# Mutating a minibinder against a staphylococcal LytTR-type domain

The target was an HTH LytTR-type domain-containing protein from Staphylococcus.

Target sequence: MKVKVVYDQTLDEDEIILYAHKDANNLSDIINSIQQLSQNILFPGKYNETIYYLKPQDIICFRIENKILNVITAQRQYTMNQRLYEIKAQLNHSFLQISKSEIINVNFIDYLTLNKKWHD

Starting binder: DEVEKTIDKILSGEYGLIEKDENGNKYIRLEKLLEALNYIKGKKSIEFQREVLKEFFSIYDVIYKN

Backbone model:
Amino acid sequence: MKVKVVYDQTLDEDEIILYAHKDANNLSDIINSIQQLSQNILFPGKYNETIYYLKPQDIICFRIENKILNVITAQRQYTMNQRLYEIKAQLNHSFLQISKSEIINVNFIDYLTLNKKWHD
Amino acid sequence: DEVEKTIDKILSGEYGLIEKDENGNKYIRLEKLLEALNYIKGKKSIEFQREVLKEFFSIYDVIYKN
């Protein structure tokens, strides 16, 4: 793949224009990769009155408990002052919403037990 | 529907995903489940896979790495 860069100062600093053949190899994958780079967002989790900026790859899940959004990592549980739907819009494809109150990171799952949950 | 049929096939042992521990408890490794779902693929396979996973996670307990 050949890449040529042409600078255009009339664009906003966060704008990129791709000029490509409609049948360019892997064009959709290239577009998705560029969009994902701009979404390396840190999540502000509160613990003991201190704000920690959490990397997505360190987050096991987001869970609403007692009307509070919790962010769970291997080290500790943080709280966030945001709504779950706002977080969902910022998450990459490794995160899957499994209920109205919970979004999990599939990268942290090893296996599923075939014993049904107690609420069944 | 197609998601439910796929789940039934997985649970019946059609794809060979079900493993047993020493006490006879059955489990499925996520890595193997994802490989099998990619095999079933079509253009809708990403959305289909997510629906299958969503259903499994709503019914069965997940065990995290580490």

All structures and binding effects described here were computed, and none was tested by experiment.

## F to L at position 56

Changing the binder's F to L at position 56, in helix 3, was predicted to be beneficial. The ring had rested against target L112, which leucine only grazed. Binder I28 and Y60 now reached L112, while V62 lost it, so the smaller side chain may have let its neighbors settle better. This variant became the template.

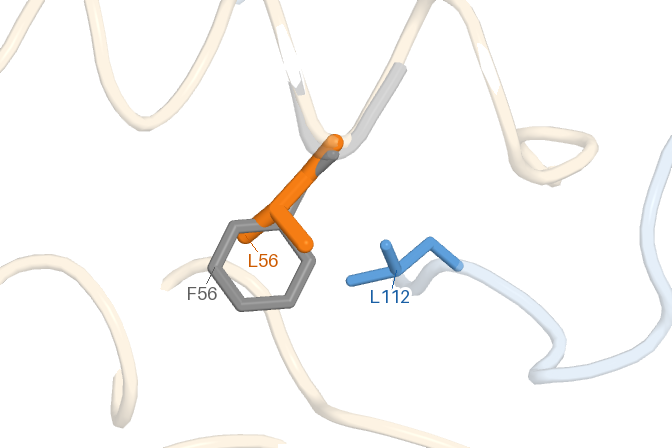
F to L at position 56 beside target L112, with the old side chain gray, the new one orange and target residues blue. Dashes in these pictures mark polar contacts in a single prediction; only those that persist from model to model count as bonds in the text.

## S to T at position 58, I to F at position 63

Mutating S to T at position 58 and I to F at position 63 was predicted to be neutral. T58 gained a hydrogen bond to the backbone of target I98, but binder D61 lost one to target T113. F63 reproduced the isoleucine's contacts. The template stayed.

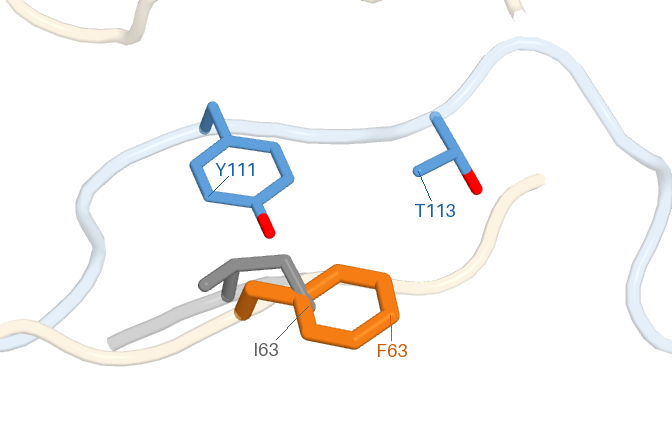
I to F at position 63, with target Y111 and T113.

## D to Q at position 61, V to I at position 62

With D to Q at position 61 and V to I at position 62, computed binding went up. The loop residue Q61 kept backbone pairing with target T113, gave up an additional hydrogen bond there, and began pairing with N115. I62 lay against target I109, as valine had. Longer pairing or fuller hydrophobic packing could explain the gain, but neither mutation was isolated. Both entered the template.

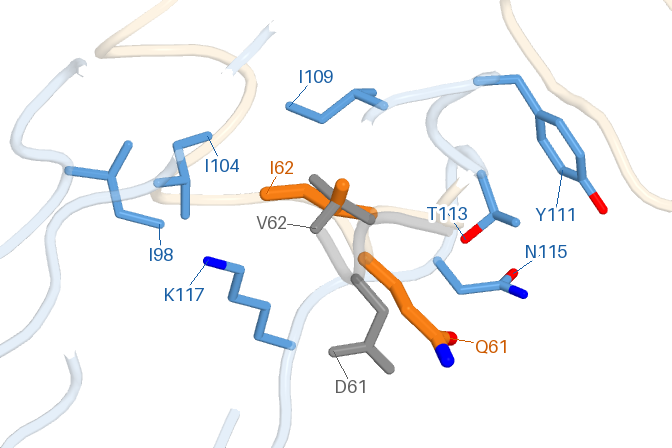
D to Q at position 61 and V to I at position 62, near target I109, T113 and N115.

## I to F at position 63

Alone, I to F at position 63 left computed binding essentially level. Either residue in strand 3 paired with the backbone of target D110 and Y111 and leaned on Y111 and T113. Binder Y27 also reached T113, to no evident advantage, and the template was retained.

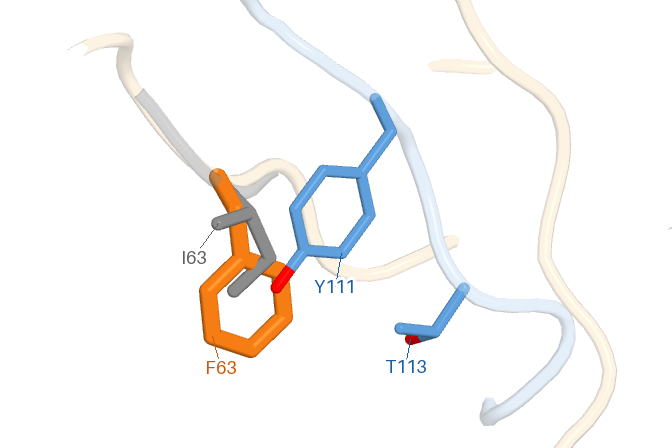
I to F at position 63, against target Y111 and T113.

## Y to I at position 27

Y to I at position 27, in strand 2, was neutral in the prediction and was not kept. Isoleucine maintained the contact with target Y111 and added T113, suggesting that an aromatic ring was dispensable here.

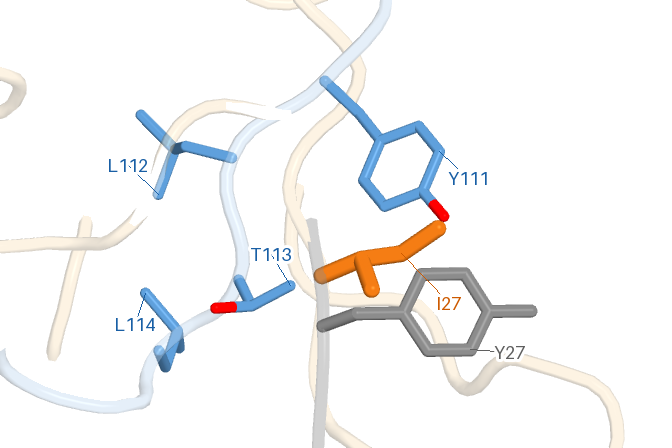
Y to I at position 27, near target Y111 and T113.

## Y to H at position 27, Y to Q at position 60

The variant with Y to H at position 27 and Y to Q at position 60 came out behind in the prediction. H27 still met target Y111. Q60 hydrogen-bonded to the backbone of target N115 and K116 but, unlike tyrosine, missed L112, as did binder I28. New contacts from helix 1 to target W118 and H119 apparently did not compensate. The pair was dropped.

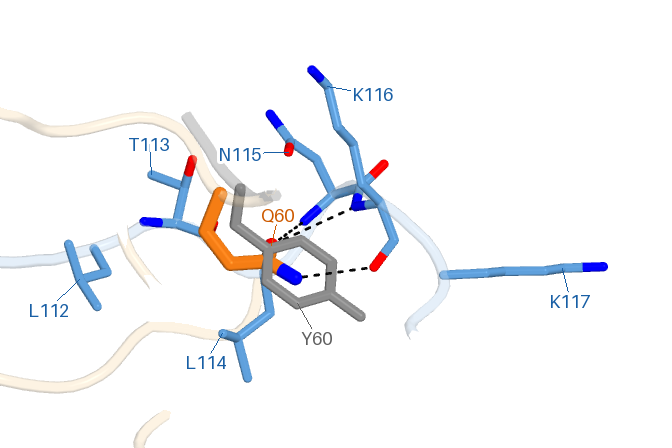
Y to Q at position 60, with target L112, L114, N115 and K116.

## L to M at position 53, I to F at position 63

The calculation favored L to M at position 53 combined with I to F at position 63. In helix 3, leucine had only brushed target L96, whereas the longer, flexible methionine reached V106. F63 preserved the earlier contacts. Since F63 alone had been neutral on this template, M53 was the likelier source of the gain. Both were carried forward.

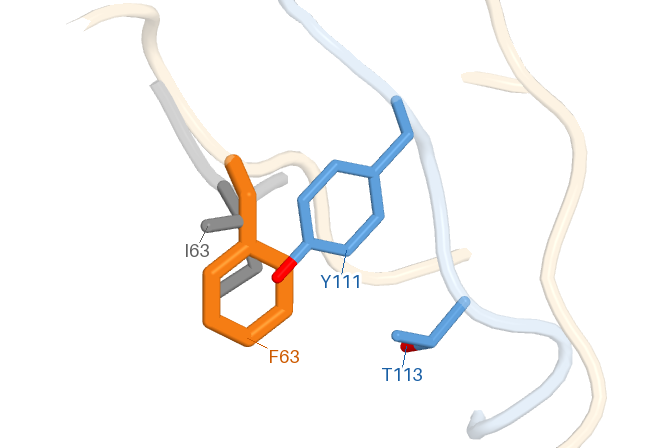
I to F at position 63, alongside target Y111 and T113.

## L to F at position 11, F to W at position 57

L to F at position 11 with F to W at position 57 was far less likely to bind, by the model, and was discarded. No reliable complex emerged. Binder L11 had hardly touched the target, but F57 had nestled among target I98, I104, I109 and L112. Tryptophan may have been too bulky there, although F11 could also have disturbed the fold.

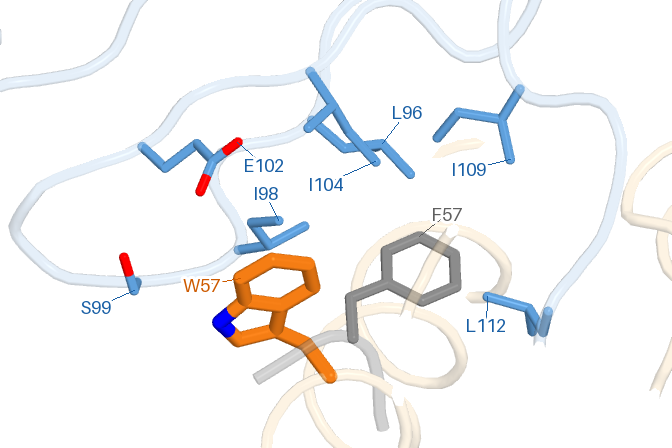
F to W at position 57, among target I98, I104, I109 and L112.

## Q to V at position 61, Y to W at position 64

Computed binding hardly moved with Q to V at position 61 and Y to W at position 64. V61 preserved the backbone pairing and touched target K117. W64 kept the tyrosine's contacts with target I60, F108 and I109 and added I104, which binder I62 lost. A larger ring seemed tolerable, but the template stood.

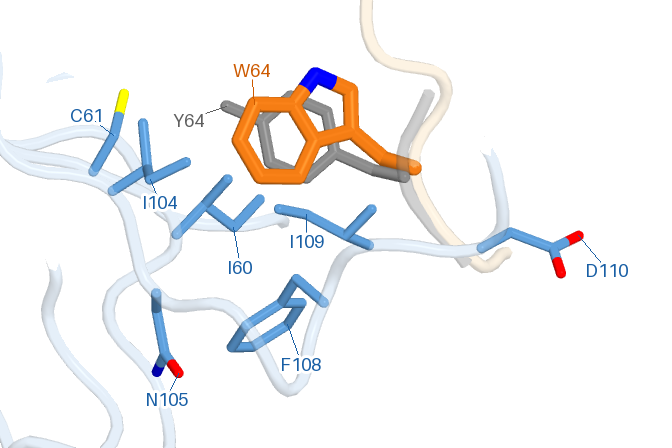
Y to W at position 64, with target I60, I104, F108 and I109.

## I to V at position 28, F to W at position 63

The calculation was indifferent to I to V at position 28 plus F to W at position 63. V28 still paired with target L112 and contacted L112 and L114. W63 added a hydrogen bond to target T113, while binder F57 lost touch with L112. Neither mutation was adopted.

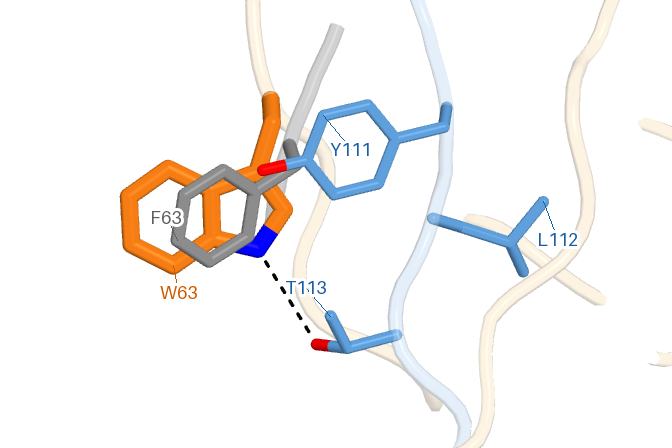
F to W at position 63, beside target Y111 and T113.

## K to S at position 26, Y to D at position 27

Computed binding fell sharply with K to S at position 26 and Y to D at position 27. The model could not place this variant reliably, and it was set aside. In the template, these residues had covered target L114, Y111 and T113. Short polar replacements plausibly removed that cover and destabilized strand 2.

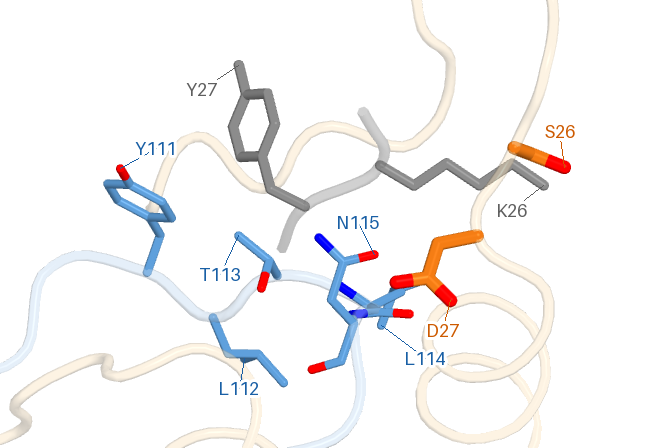
K to S at position 26 and Y to D at position 27, laid onto the template's pose near target Y111, T113 and L114.

## I to L at position 62

I to L at position 62 was predicted to be strongly deleterious and was rejected. Leucine kept the contacts with target I104 and I109 and added L112, so local contacts did not explain the drop. Elsewhere, binder M53 lost target V106, and F57 lost its hydrogen bond to K117. Strand 3 may have preferred a beta-branched residue, such as isoleucine or valine.

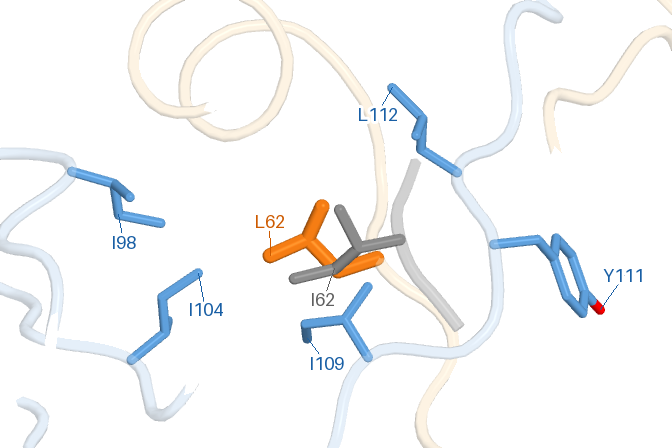
I to L at position 62, with target I104, I109 and L112.

## Y to W at position 27, S to D at position 58

Y to W at position 27 together with S to D at position 58 was disfavored by the calculation. W27 still lay on target Y111 and T113, and D58, like serine, only skimmed I98 and K117. The contacts offered no explanation, and the template remained.

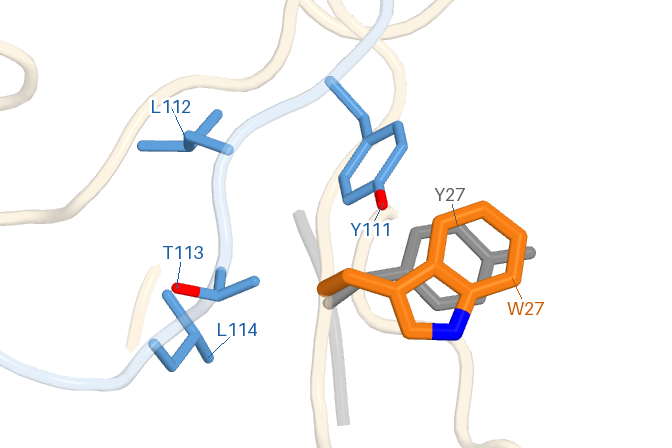
Y to W at position 27, near target Y111 and T113.

## I to V at position 18, Y to E at position 64

Combining I to V at position 18 with Y to E at position 64 came out far behind in the prediction, with no dependable pose. Binder I18 had touched target L114, and Y64 had covered target I60, F108 and I109. A charge on that hydrophobic patch was the more plausible cause, though it was not isolated. Neither mutation was kept.

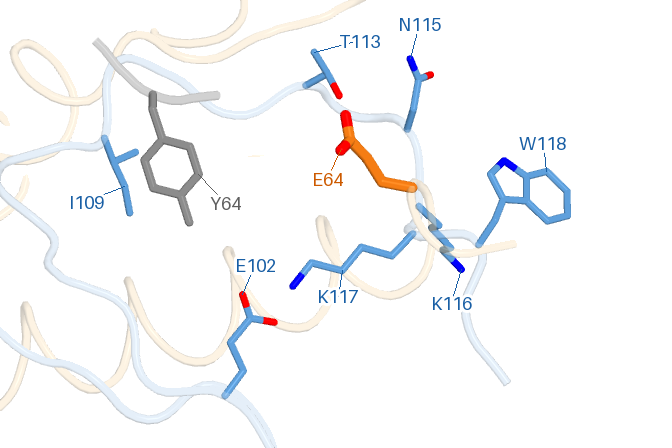
Y to E at position 64, laid onto the template's pose, with target residues including I109, T113 and K117.

## L to R at position 30

The calculation strongly disfavored L to R at position 30, in helix 2. Arginine retained the contacts with target I109 and D110 and added hydrogen bonds to the backbone of V106 and I109. However, binder M53 lost target V106, and K54 lost L96. The new bonds probably could not repay the cost of a charge in hydrophobic surroundings. The template kept leucine.

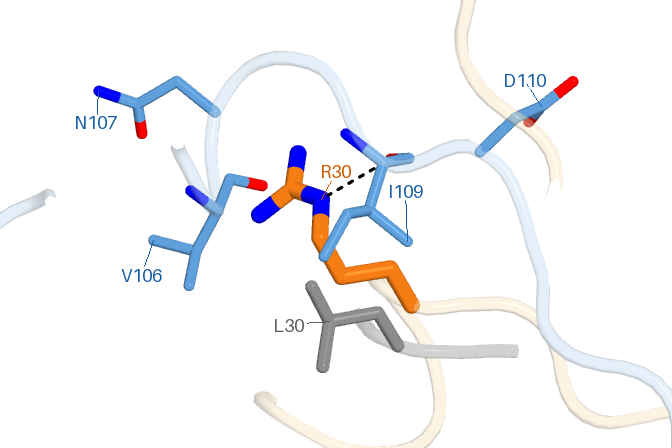
L to R at position 30, with target V106, I109 and D110.

## F to L at position 57, Y to Q at position 64

F to L at position 57 with Y to Q at position 64 sent computed binding steeply down and left the pose uncertain. Both template rings had occupied hydrophobic surfaces around target I109. Losing either could have been responsible, and the variant was dropped.

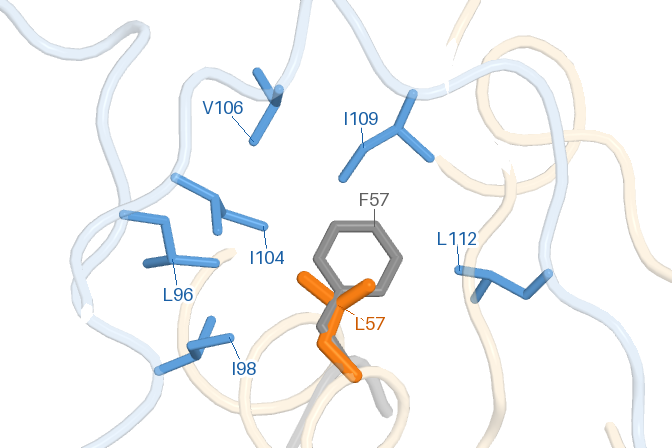
F to L at position 57, among target I98, I104, I109 and L112.

## R to A at position 50, Y to D at position 60

The model made R to A at position 50 with Y to D at position 60 much less likely to bind and found no trustworthy complex. Alanine could not replace the arginine's hydrogen bonds to the backbone of target H93 and F95. Aspartate was presumably a poor substitute for a ring against target L112 and L114. The template was unchanged.

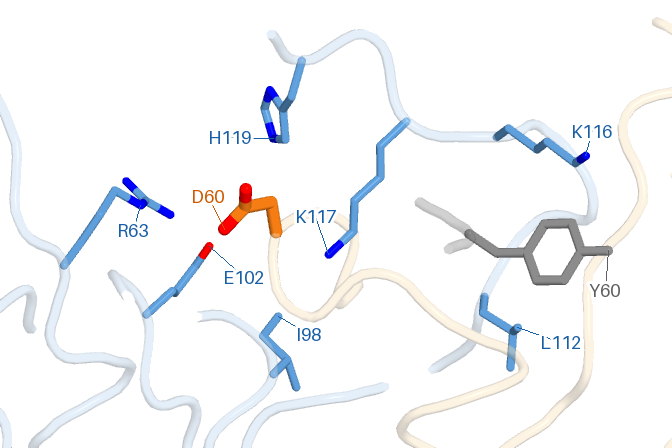
Y to D at position 60, laid onto the template's pose, with target residues including L112, K116 and K117.

## I to Y at position 18

I to Y at position 18 was predicted to be neutral. This loop residue still touched target L114. Binder R29 gained a salt bridge to target D110, while K26 lost its backbone pairing with L114, perhaps an even trade. The mutation was not retained.

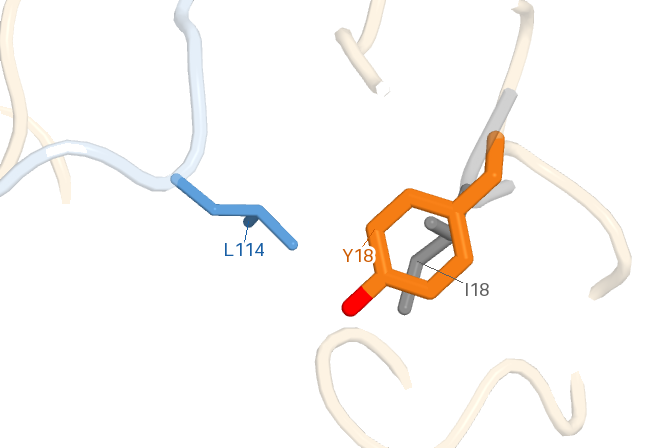
I to Y at position 18, beside target L114.

## What the predictions favor

The best design carried M53, L56, Q61, I62 and F63. It came out far ahead of the start in the prediction, with a confidently modeled interface.

Final binder: DEVEKTIDKILSGEYGLIEKDENGNKYIRLEKLLEALNYIKGKKSIEFQREVMKELFSIYQIFYKN

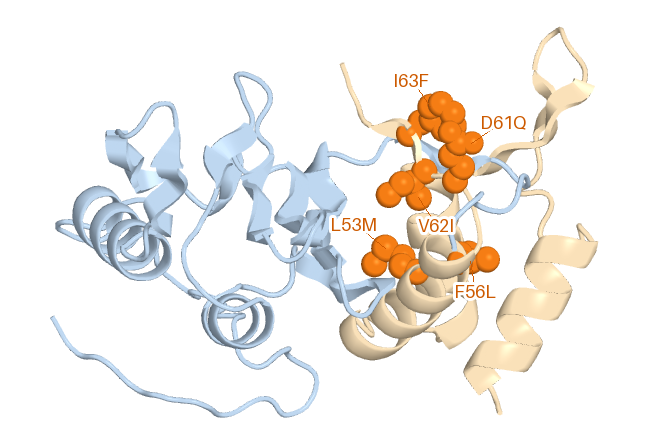
The final complex, with the target pale blue, the binder pale orange and the mutated side chains as orange spheres.

The predictions favored backbone pairing along target F108 to K117, supplied by binder positions 26, 28, 30, 59, 61, 63 and 65, and backed by hydrophobic packing. On the binder, they supported L30, M53 toward target V106, leucine over phenylalanine at 56, and isoleucine at 62. F57, Y60, an aromatic at 64 and R50 appeared worth preserving, although they were only mutated in pairs. Positions 18, 27, 28 and 63 tolerated some hydrophobic or aromatic exchanges.

The clearest things to avoid, by the model, were arginine at 30 and leucine at 62. Paired mutations also cautioned against resizing F57 or putting polar or acidic residues at 27, 60 and 64. Extra hydrogen bonds did not reliably raise computed binding, especially when hydrophobic packing was lost.